A binder for this HTH cro/C1-type domain-containing protein has to satisfy two kinds of chemistry at once. The site combines helices bearing leucine and aromatic side chains with charged residues and polar loops. Covering nonpolar surface is generally favorable, but any polar group stripped of water along the way needs a new partner.

The target sequence is: MYHRIRDLREDKDLNQEQLAKLLNISQTTYSRYESGKLDIPTQSLIKLADFYSTSVDYLLNLTDHQKPYPRN

The starting binder, a nanobody, is: QVQLQESGGGLVQAGSSLRLACAATGSISGIGPMGWYRQAPGKQRGMVAIISSRGDVIYADSVKGRFTISRDNAKNTVYLQMNSLKPEDTATYYCHATVNYEDDDSSPKQKYWGQGTQVTVSS

Predicted structure:
Amino acid sequence: MYHRIRDLREDKDLNQEQLAKLLNISQTTYSRYESGKLDIPTQSLIKLADFYSTSVDYLLNLTDHQKPYPRN
Amino acid sequence: QVQLQESGGGLVQAGSSLRLACAATGSISGIGPMGWYRQAPGKQRGMVAIISSRGDVIYADSVKGRFTISRDNAKNTVYLQMNSLKPEDTATYYCHATVNYEDDDSSPKQKYWGQGTQVTVSS
């Protein structure tokens, strides 16, 4: 389970359906991403990182550094 | 530190429009998503609209099609255009920003709220 994705969503008072609409997917699919029951596609990770202004590494709990890395 | 200054609230009749503005000042490098939340008396605070620094938007279902959020990154200002206002839109509207700055990279979660601006919609 990638708890940072849930934590960022809850910090914004967003529900799963709202994030699902952002990603153009069903709420059920989003719920499975957030719980880890379904792997998150790379494009969805990139979109979430852009929306929250953070890195894919931060979303995946690979770093504690929330500031996004520069992109080319 | 980031300061958020709101403007544009007021008392209007149903069907009217208002435009809220929220300017961010101070240590504004690292501001991520900005948005508007509202709270009516006796209700939980709820999200109205959020806009990312790249322009992606999320709206609450209750305001979709009536409200438009926009962002001027050069001025670090977010706007909420509220059309076709209804009495149920009556609330205190708060500007919100999350900042993941700080020289301390391990402290990601400074949250900033404006003072709130009252919007009252009479029938």

Structures and binding changes alike are computed predictions, not laboratory measurements. Residues are numbered sequentially along each chain, without an antibody numbering scheme, and every change is made in the binder.

The first design is D56L/N100Y. In the starting nanobody, Asp56 of CDR2 forms a salt bridge with target Lys47, and Asn100 of CDR3 hydrogen-bonds to the backbone of target Ser53. The variant is predicted to be a far better binder and becomes the working design. Leu56 lies against target Lys47 and Phe51, while Tyr100 keeps the backbone bond and reaches target Gln66, Lys67 and Pro68. Binder Ser29 also gains a hydrogen bond to Lys67. Added packing probably outweighs the lost salt bridge, though the credit cannot be divided between the changes.

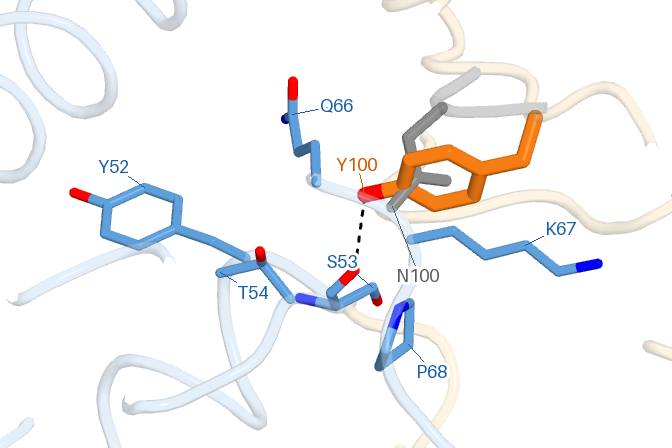
N100Y beside target Ser53, Gln66, Lys67 and Pro68, with the old side chain gray, the new one orange and target residues blue. Each close-up shows one of several predicted models, with close polar atoms joined by dashes; a bond that most other predictions lack is treated as absent in the text.

Y100F removes the hydroxyl from the tyrosine that bonds to the backbone of target Ser53. The variant behaves as a compromised binder in the calculations, so tyrosine stays. Phe100 still touches target Gln66, Lys67 and Pro68 but merely rests against Ser53, which suggests that the hydrogen bond adds something the ring alone cannot supply.

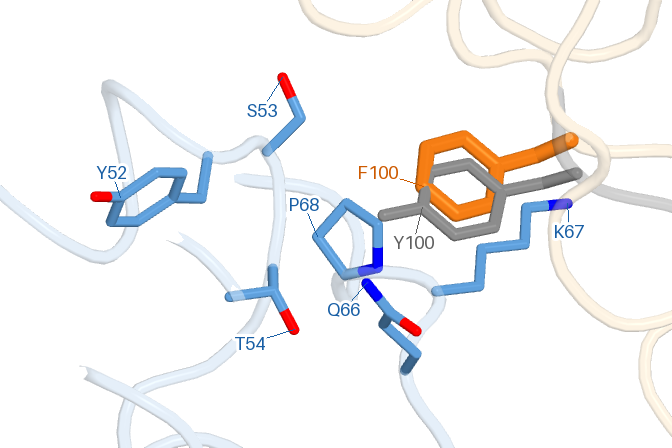
Y100F with target Ser53, Gln66, Lys67 and Pro68.

S53P/V99I replaces CDR2 Ser53, which hydrogen-bonds to the target's own Ser53, and CDR3 Val99, which has no lasting target contact. The pair is predicted to boost binding and is carried forward. Pro53 only grazes the target serine, and Ile99 finds no steady partner. The contacts do not explain the gain, although proline may help by restricting the loop's shape.

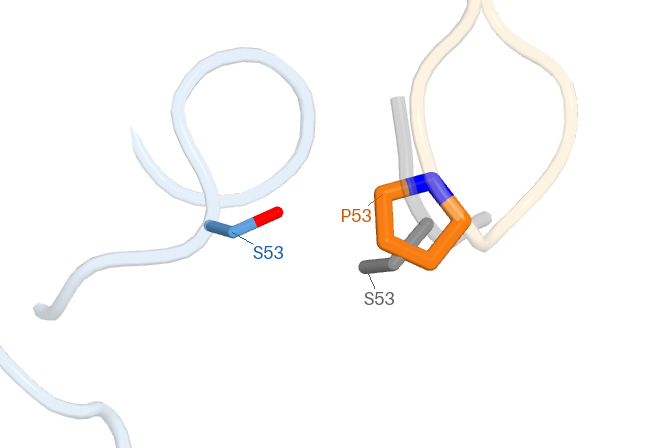
S53P in the binder, opposite target Ser53.

S106I/K109Q alters CDR3, where Ser106 rests on target His65 and Lys109 on target Gln66. Calculations indicate that the pair disfavors complex formation, and it is set aside. Ile106 shifts to target Asp64, and Gln109 keeps the Gln66 contact while bonding to the backbone of target Tyr52. Binder Ser29 loses its bond to target Lys67, but this mixture of gains and losses points to no clear cause.

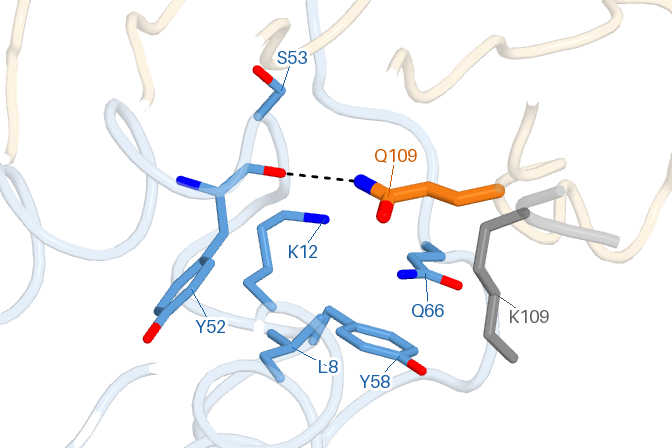
K109Q among target residues including Tyr52, Ser53 and Gln66.

I50W enlarges a CDR2 residue that sits against target Lys12, Leu14 and Phe51. The variant is predicted to be a far worse binder than the working design, which keeps isoleucine. Trp50 touches Lys12 and Phe51 but loses Leu14. Nonpolar character alone seems insufficient here, perhaps because a broad, flat ring cannot fit like a compact, branched chain.

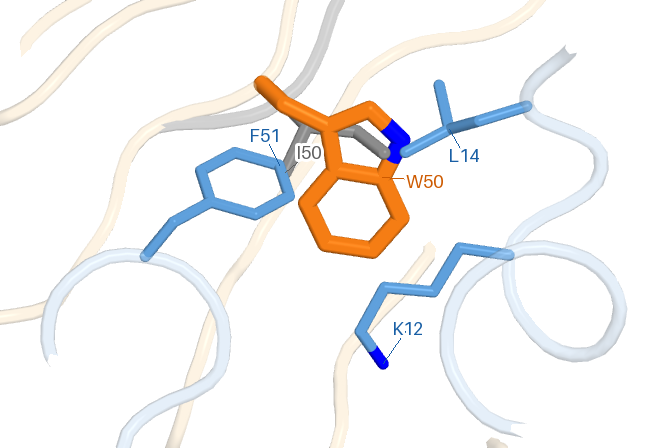
I50W with target Lys12, Leu14 and Phe51.

T98D/S106I changes CDR3 Thr98, which hydrogen-bonds to target Lys12, along with Ser106, the neighbor of target His65. The modelled variant behaves as a binder roughly equivalent to the working design and is not adopted. Asp98 forms a salt bridge with Lys12, while Ile106 scarcely reaches His65. Binder Asp105 now meets that histidine and binder Lys109 bonds through its backbone to target Gln66, with no evident net benefit.

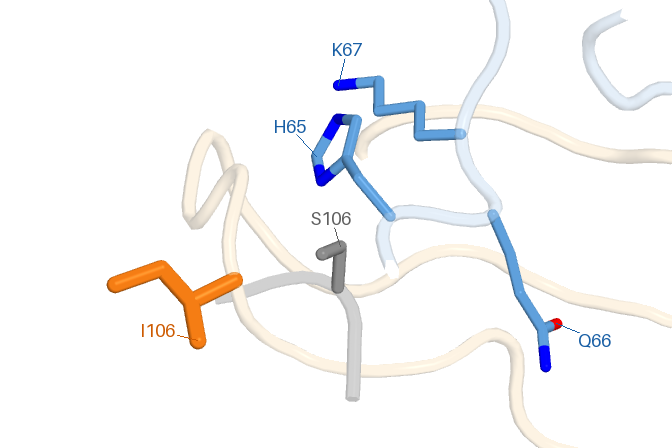
S106I near target His65, Gln66 and Lys67.

T98D alone isolates the replacement of the threonine that bonds to target Lys12. In the prediction it appears neutral, and the working design is unchanged. Asp98 again makes the salt bridge. In this setting, the attraction may only repay the cost of drawing two charges partly out of water.

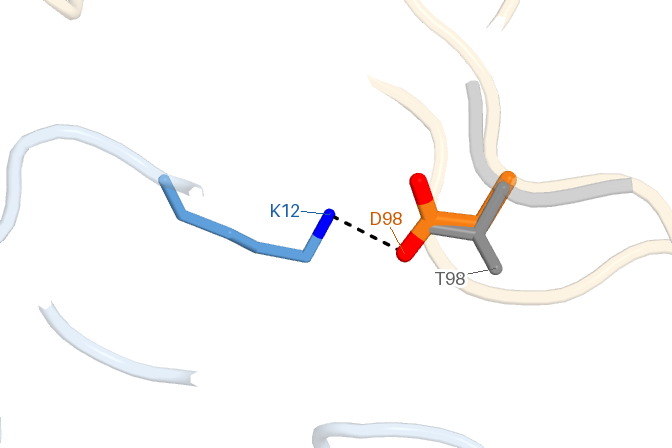
T98D beside target Lys12.

S29Q/I50E/D105S/S106P involves all three CDRs. Ser29 bonds to target Lys67, Ile50 meets target Lys12, Leu14 and Phe51, and Asp105 and Ser106 lie by target His65, the former only just in contact. Calculations indicate that the set strongly disfavors complex formation, and it is dropped. Glu50 pairs with Lys12 but abandons Leu14 and Phe51, Gln29 loses the hydrogen bond, and Ser105 and Pro106 contact His65 much as before. A charge facing nonpolar surface is a plausible cause, though it is not tested separately.

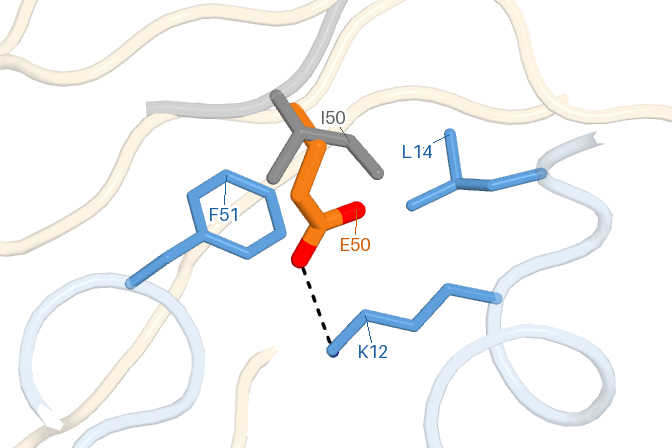
I50E with target Lys12, Leu14 and Phe51.

G32F/S52Y puts aromatic rings in place of CDR1 Gly32, which brushes target Ser53, and CDR2 Ser52, which lies against target Phe51. The variant is predicted to bind far worse than the working design and is discarded. Neither new side chain can be placed reliably, so there are no contacts to interpret. One or both positions may lack room for a ring.

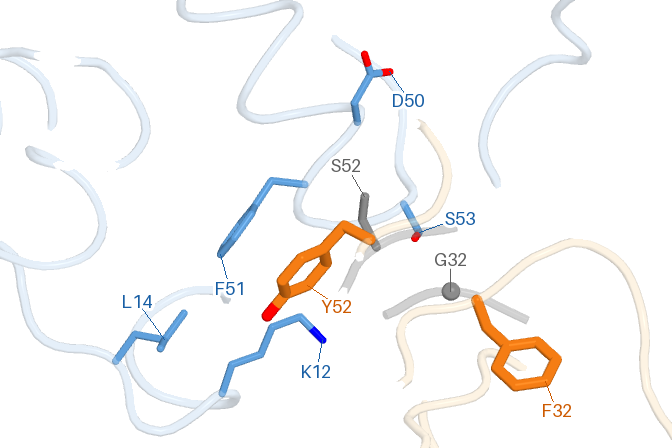
G32F/S52Y with target Lys12, Leu14, Asp50, Phe51 and Ser53.

Y100M replaces a tyrosine that now bonds to the target backbone at Ser53 and Gln66 and covers Gln66, Lys67 and Pro68. The variant behaves as a severely compromised binder in the calculations and is not kept. Met100 retains only the packing against Gln66, and binder Ser29 loses its bond to Lys67. A flexible nonpolar chain apparently replaces neither the ring nor its hydroxyl.

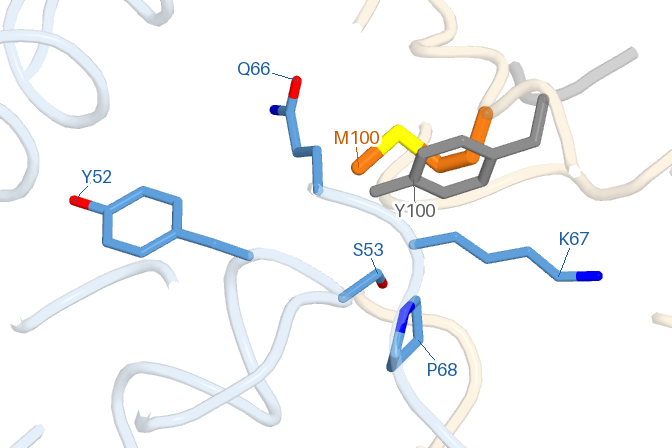
Y100M with target Tyr52, Ser53, Gln66, Lys67 and Pro68.

V57Y enlarges a CDR2 valine that only skims target Leu22. The change appears neutral for predicted binding, and valine is retained. Tyr57 makes the same marginal contact, so its extra surface probably goes unused.

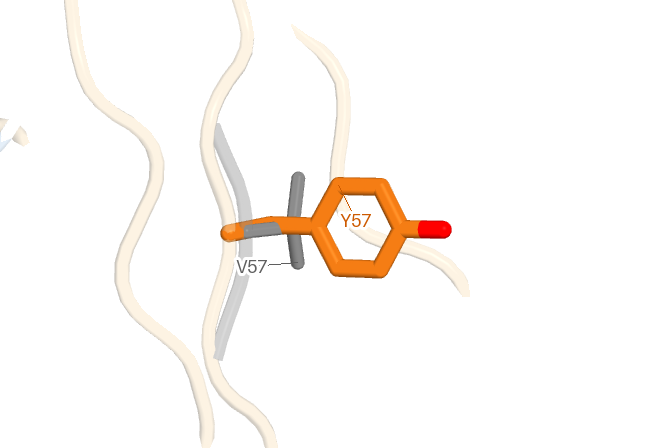
V57Y, with no target residue near enough to be drawn.

Y59P replaces a CDR2 tyrosine in faint contact with target Gln18. Calculations indicate that it is about neutral toward complex formation, and it is not carried forward. Pro59 is equally peripheral, suggesting that this side chain contributes little to the interface.

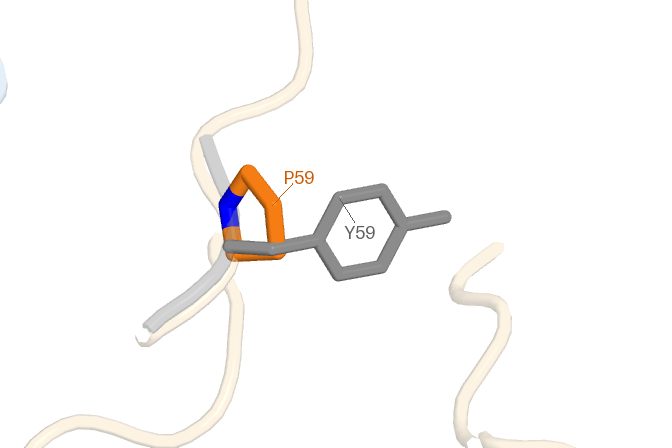
Y59P, with no target residue within drawing range.

S29Y/Y100D changes the CDR1 serine bonded to target Lys67 and the tyrosine that spans target Ser53 and Gln66 through Pro68. The variant is predicted to be a far worse binder, and the working design stands. Tyr29 has no stable contact, and Asp100 touches only Lys67. Damage at position 100 would agree with the phenylalanine and methionine results, but position 29 may share the responsibility.

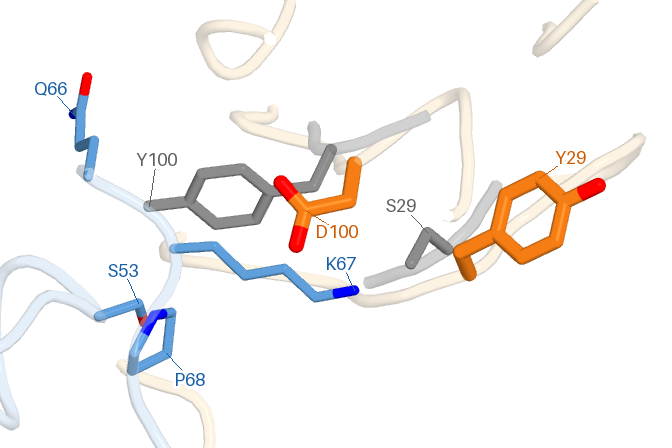
S29Y/Y100D with target Ser53, Gln66, Lys67 and Pro68.

I58S/D105N alters CDR2 Ile58, which nestles among target Leu14, Gln18, Leu22 and Phe51, and Asp105, which grazes target His65. The modelled variant behaves as a greatly weakened binder and is rejected. Ser58 reaches only Phe51, whereas Asn105 remains as marginal as the aspartate. Lost nonpolar packing at position 58 is the likelier explanation, although the changes are not separated.

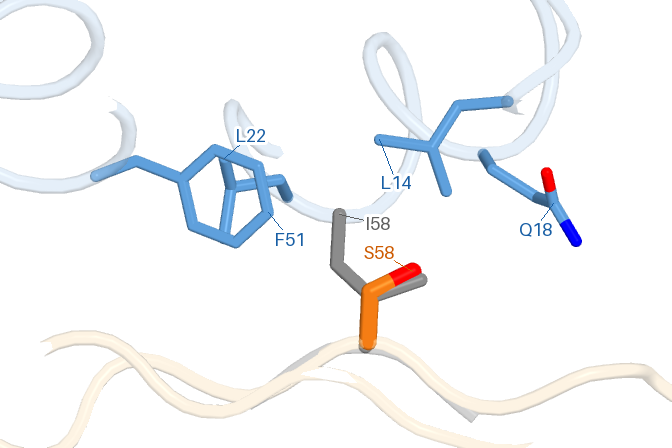
I58S with target Leu14, Gln18, Leu22 and Phe51.

D105G/S106I/P108Y/K109Q rewrites a stretch of CDR3. Asp105 brushes target His65, Ser106 rests on it, Pro108 has no steady partner, and Lys109 lies against target Gln66. The set is predicted to boost binding and becomes part of the working design. Gln109 bonds to the target backbone at Tyr52 and Ser53, and through its own backbone to Gln66. Ile106 meets target Asp64, while Gly105 and Tyr108 make only glancing contacts. Elsewhere in the binder, Ser29 now bonds to target Lys67 through its backbone, and Tyr100 no longer packs against Gln66.

Because S106I/K109Q alone is unfavorable, the result depends on the accompanying changes. Adding a glycine and removing a proline may free the loop to settle against the target.

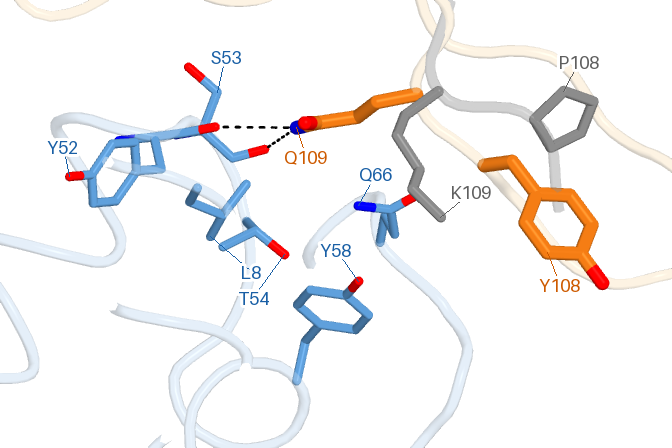
P108Y/K109Q among target residues including Tyr52, Ser53 and Gln66.

G32L/R54Q replaces the glycine beside target Ser53 and CDR2 Arg54, which contacts target Asp50 and Arg71. Calculations indicate that the pair strongly disfavors complex formation, so both original residues remain. Gln54 keeps only Asp50, Leu32 finds no lasting partner, and binder Pro33 loses its packing against target Lys12 and Tyr52. Bulk at position 32 may displace CDR1, which would also fit G32F/S52Y, but neither design isolates that position.

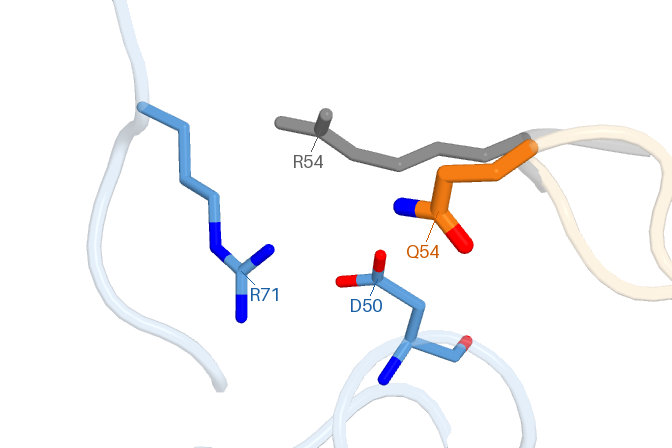
R54Q with target Asp50 and Arg71.

I50M offers an unbranched chain of similar size where isoleucine meets target Lys12, Leu14 and Phe51. The variant is predicted to be a worse binder than the working design and is set aside. Met50 touches only Lys12. Tryptophan, glutamate and methionine all lose Leu14, suggesting that isoleucine's shape particularly suits this patch.

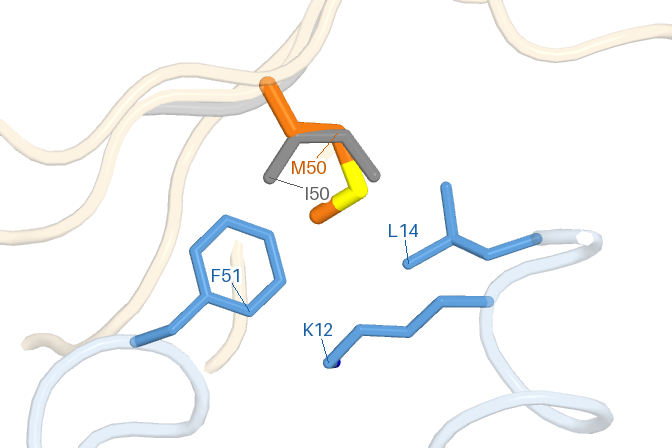
I50M with target Lys12, Leu14 and Phe51.

T98D is now made alongside the rewritten CDR3 stretch, with Thr98 still hydrogen-bonded to target Lys12. The variant behaves as an improved binder in the calculations and is adopted. Asp98 forms the salt bridge seen earlier, and binder Lys111 gains a bond to the backbone of target Asp11, although other contacts lapse, including the bond from Ser29 to target Lys67. Since the same ion pair previously brought no gain, its value probably depends on the surrounding loop.

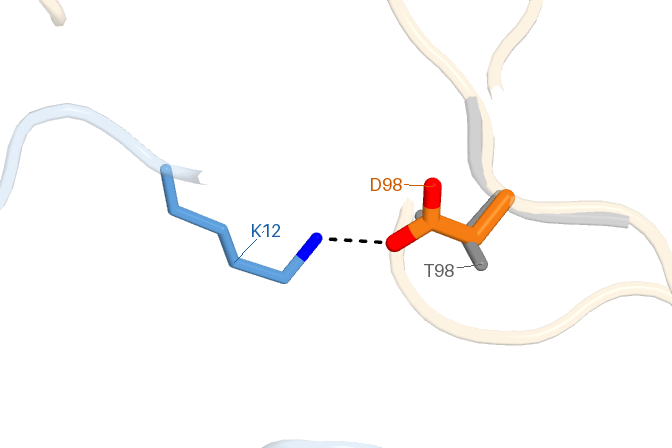
T98D and target Lys12.

The best design overall is therefore S53P/D56L/T98D/V99I/N100Y/D105G/S106I/P108Y/K109Q. It is predicted to bind far better than the starting nanobody, and its interface is modelled with confidence.

Its sequence is: QVQLQESGGGLVQAGSSLRLACAATGSISGIGPMGWYRQAPGKQRGMVAIISPRGLVIYADSVKGRFTISRDNAKNTVYLQMNSLKPEDTATYYCHADIYYEDDGISYQQKYWGQGTQVTVSS

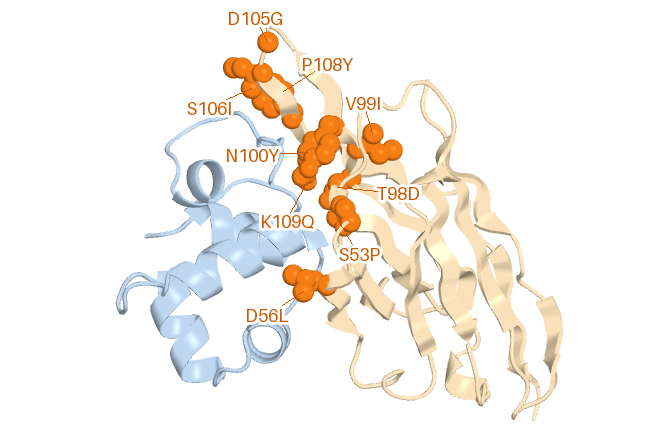
The whole final complex, with the target pale blue, the binder pale orange and side chains that differ from the start shown as orange spheres.

Against this target, the predictions favor a closely fitted aliphatic surface in CDR2. Binder Ile50 and Ile58 cover target Leu14 and Phe51, with Ile58 extending to Leu19 and Leu22, and binder Leu56 adds packing against target Lys47 and Phe51. Position 100 favors tyrosine, whose ring lies on target Lys67 and Pro68 while its hydroxyl appears to anchor it to the backbone of target Ser53.

Polar contacts are favored more conditionally. Binder Gln109 bonds to the target backbone at Tyr52 and Ser53, and binder Asp98 pairs with target Lys12, but both accompany better predicted binding only when the loop also carries Gly105 and Tyr108. Binder positions 57 and 59 respond little to the changes tried. The predictions argue against reshaping Ile50 or removing the ring or hydroxyl of Tyr100. Less certainly, because the evidence comes from combined changes, they also argue against a charge at position 50, a small polar residue at 58, and bulky side chains at 32 or 52.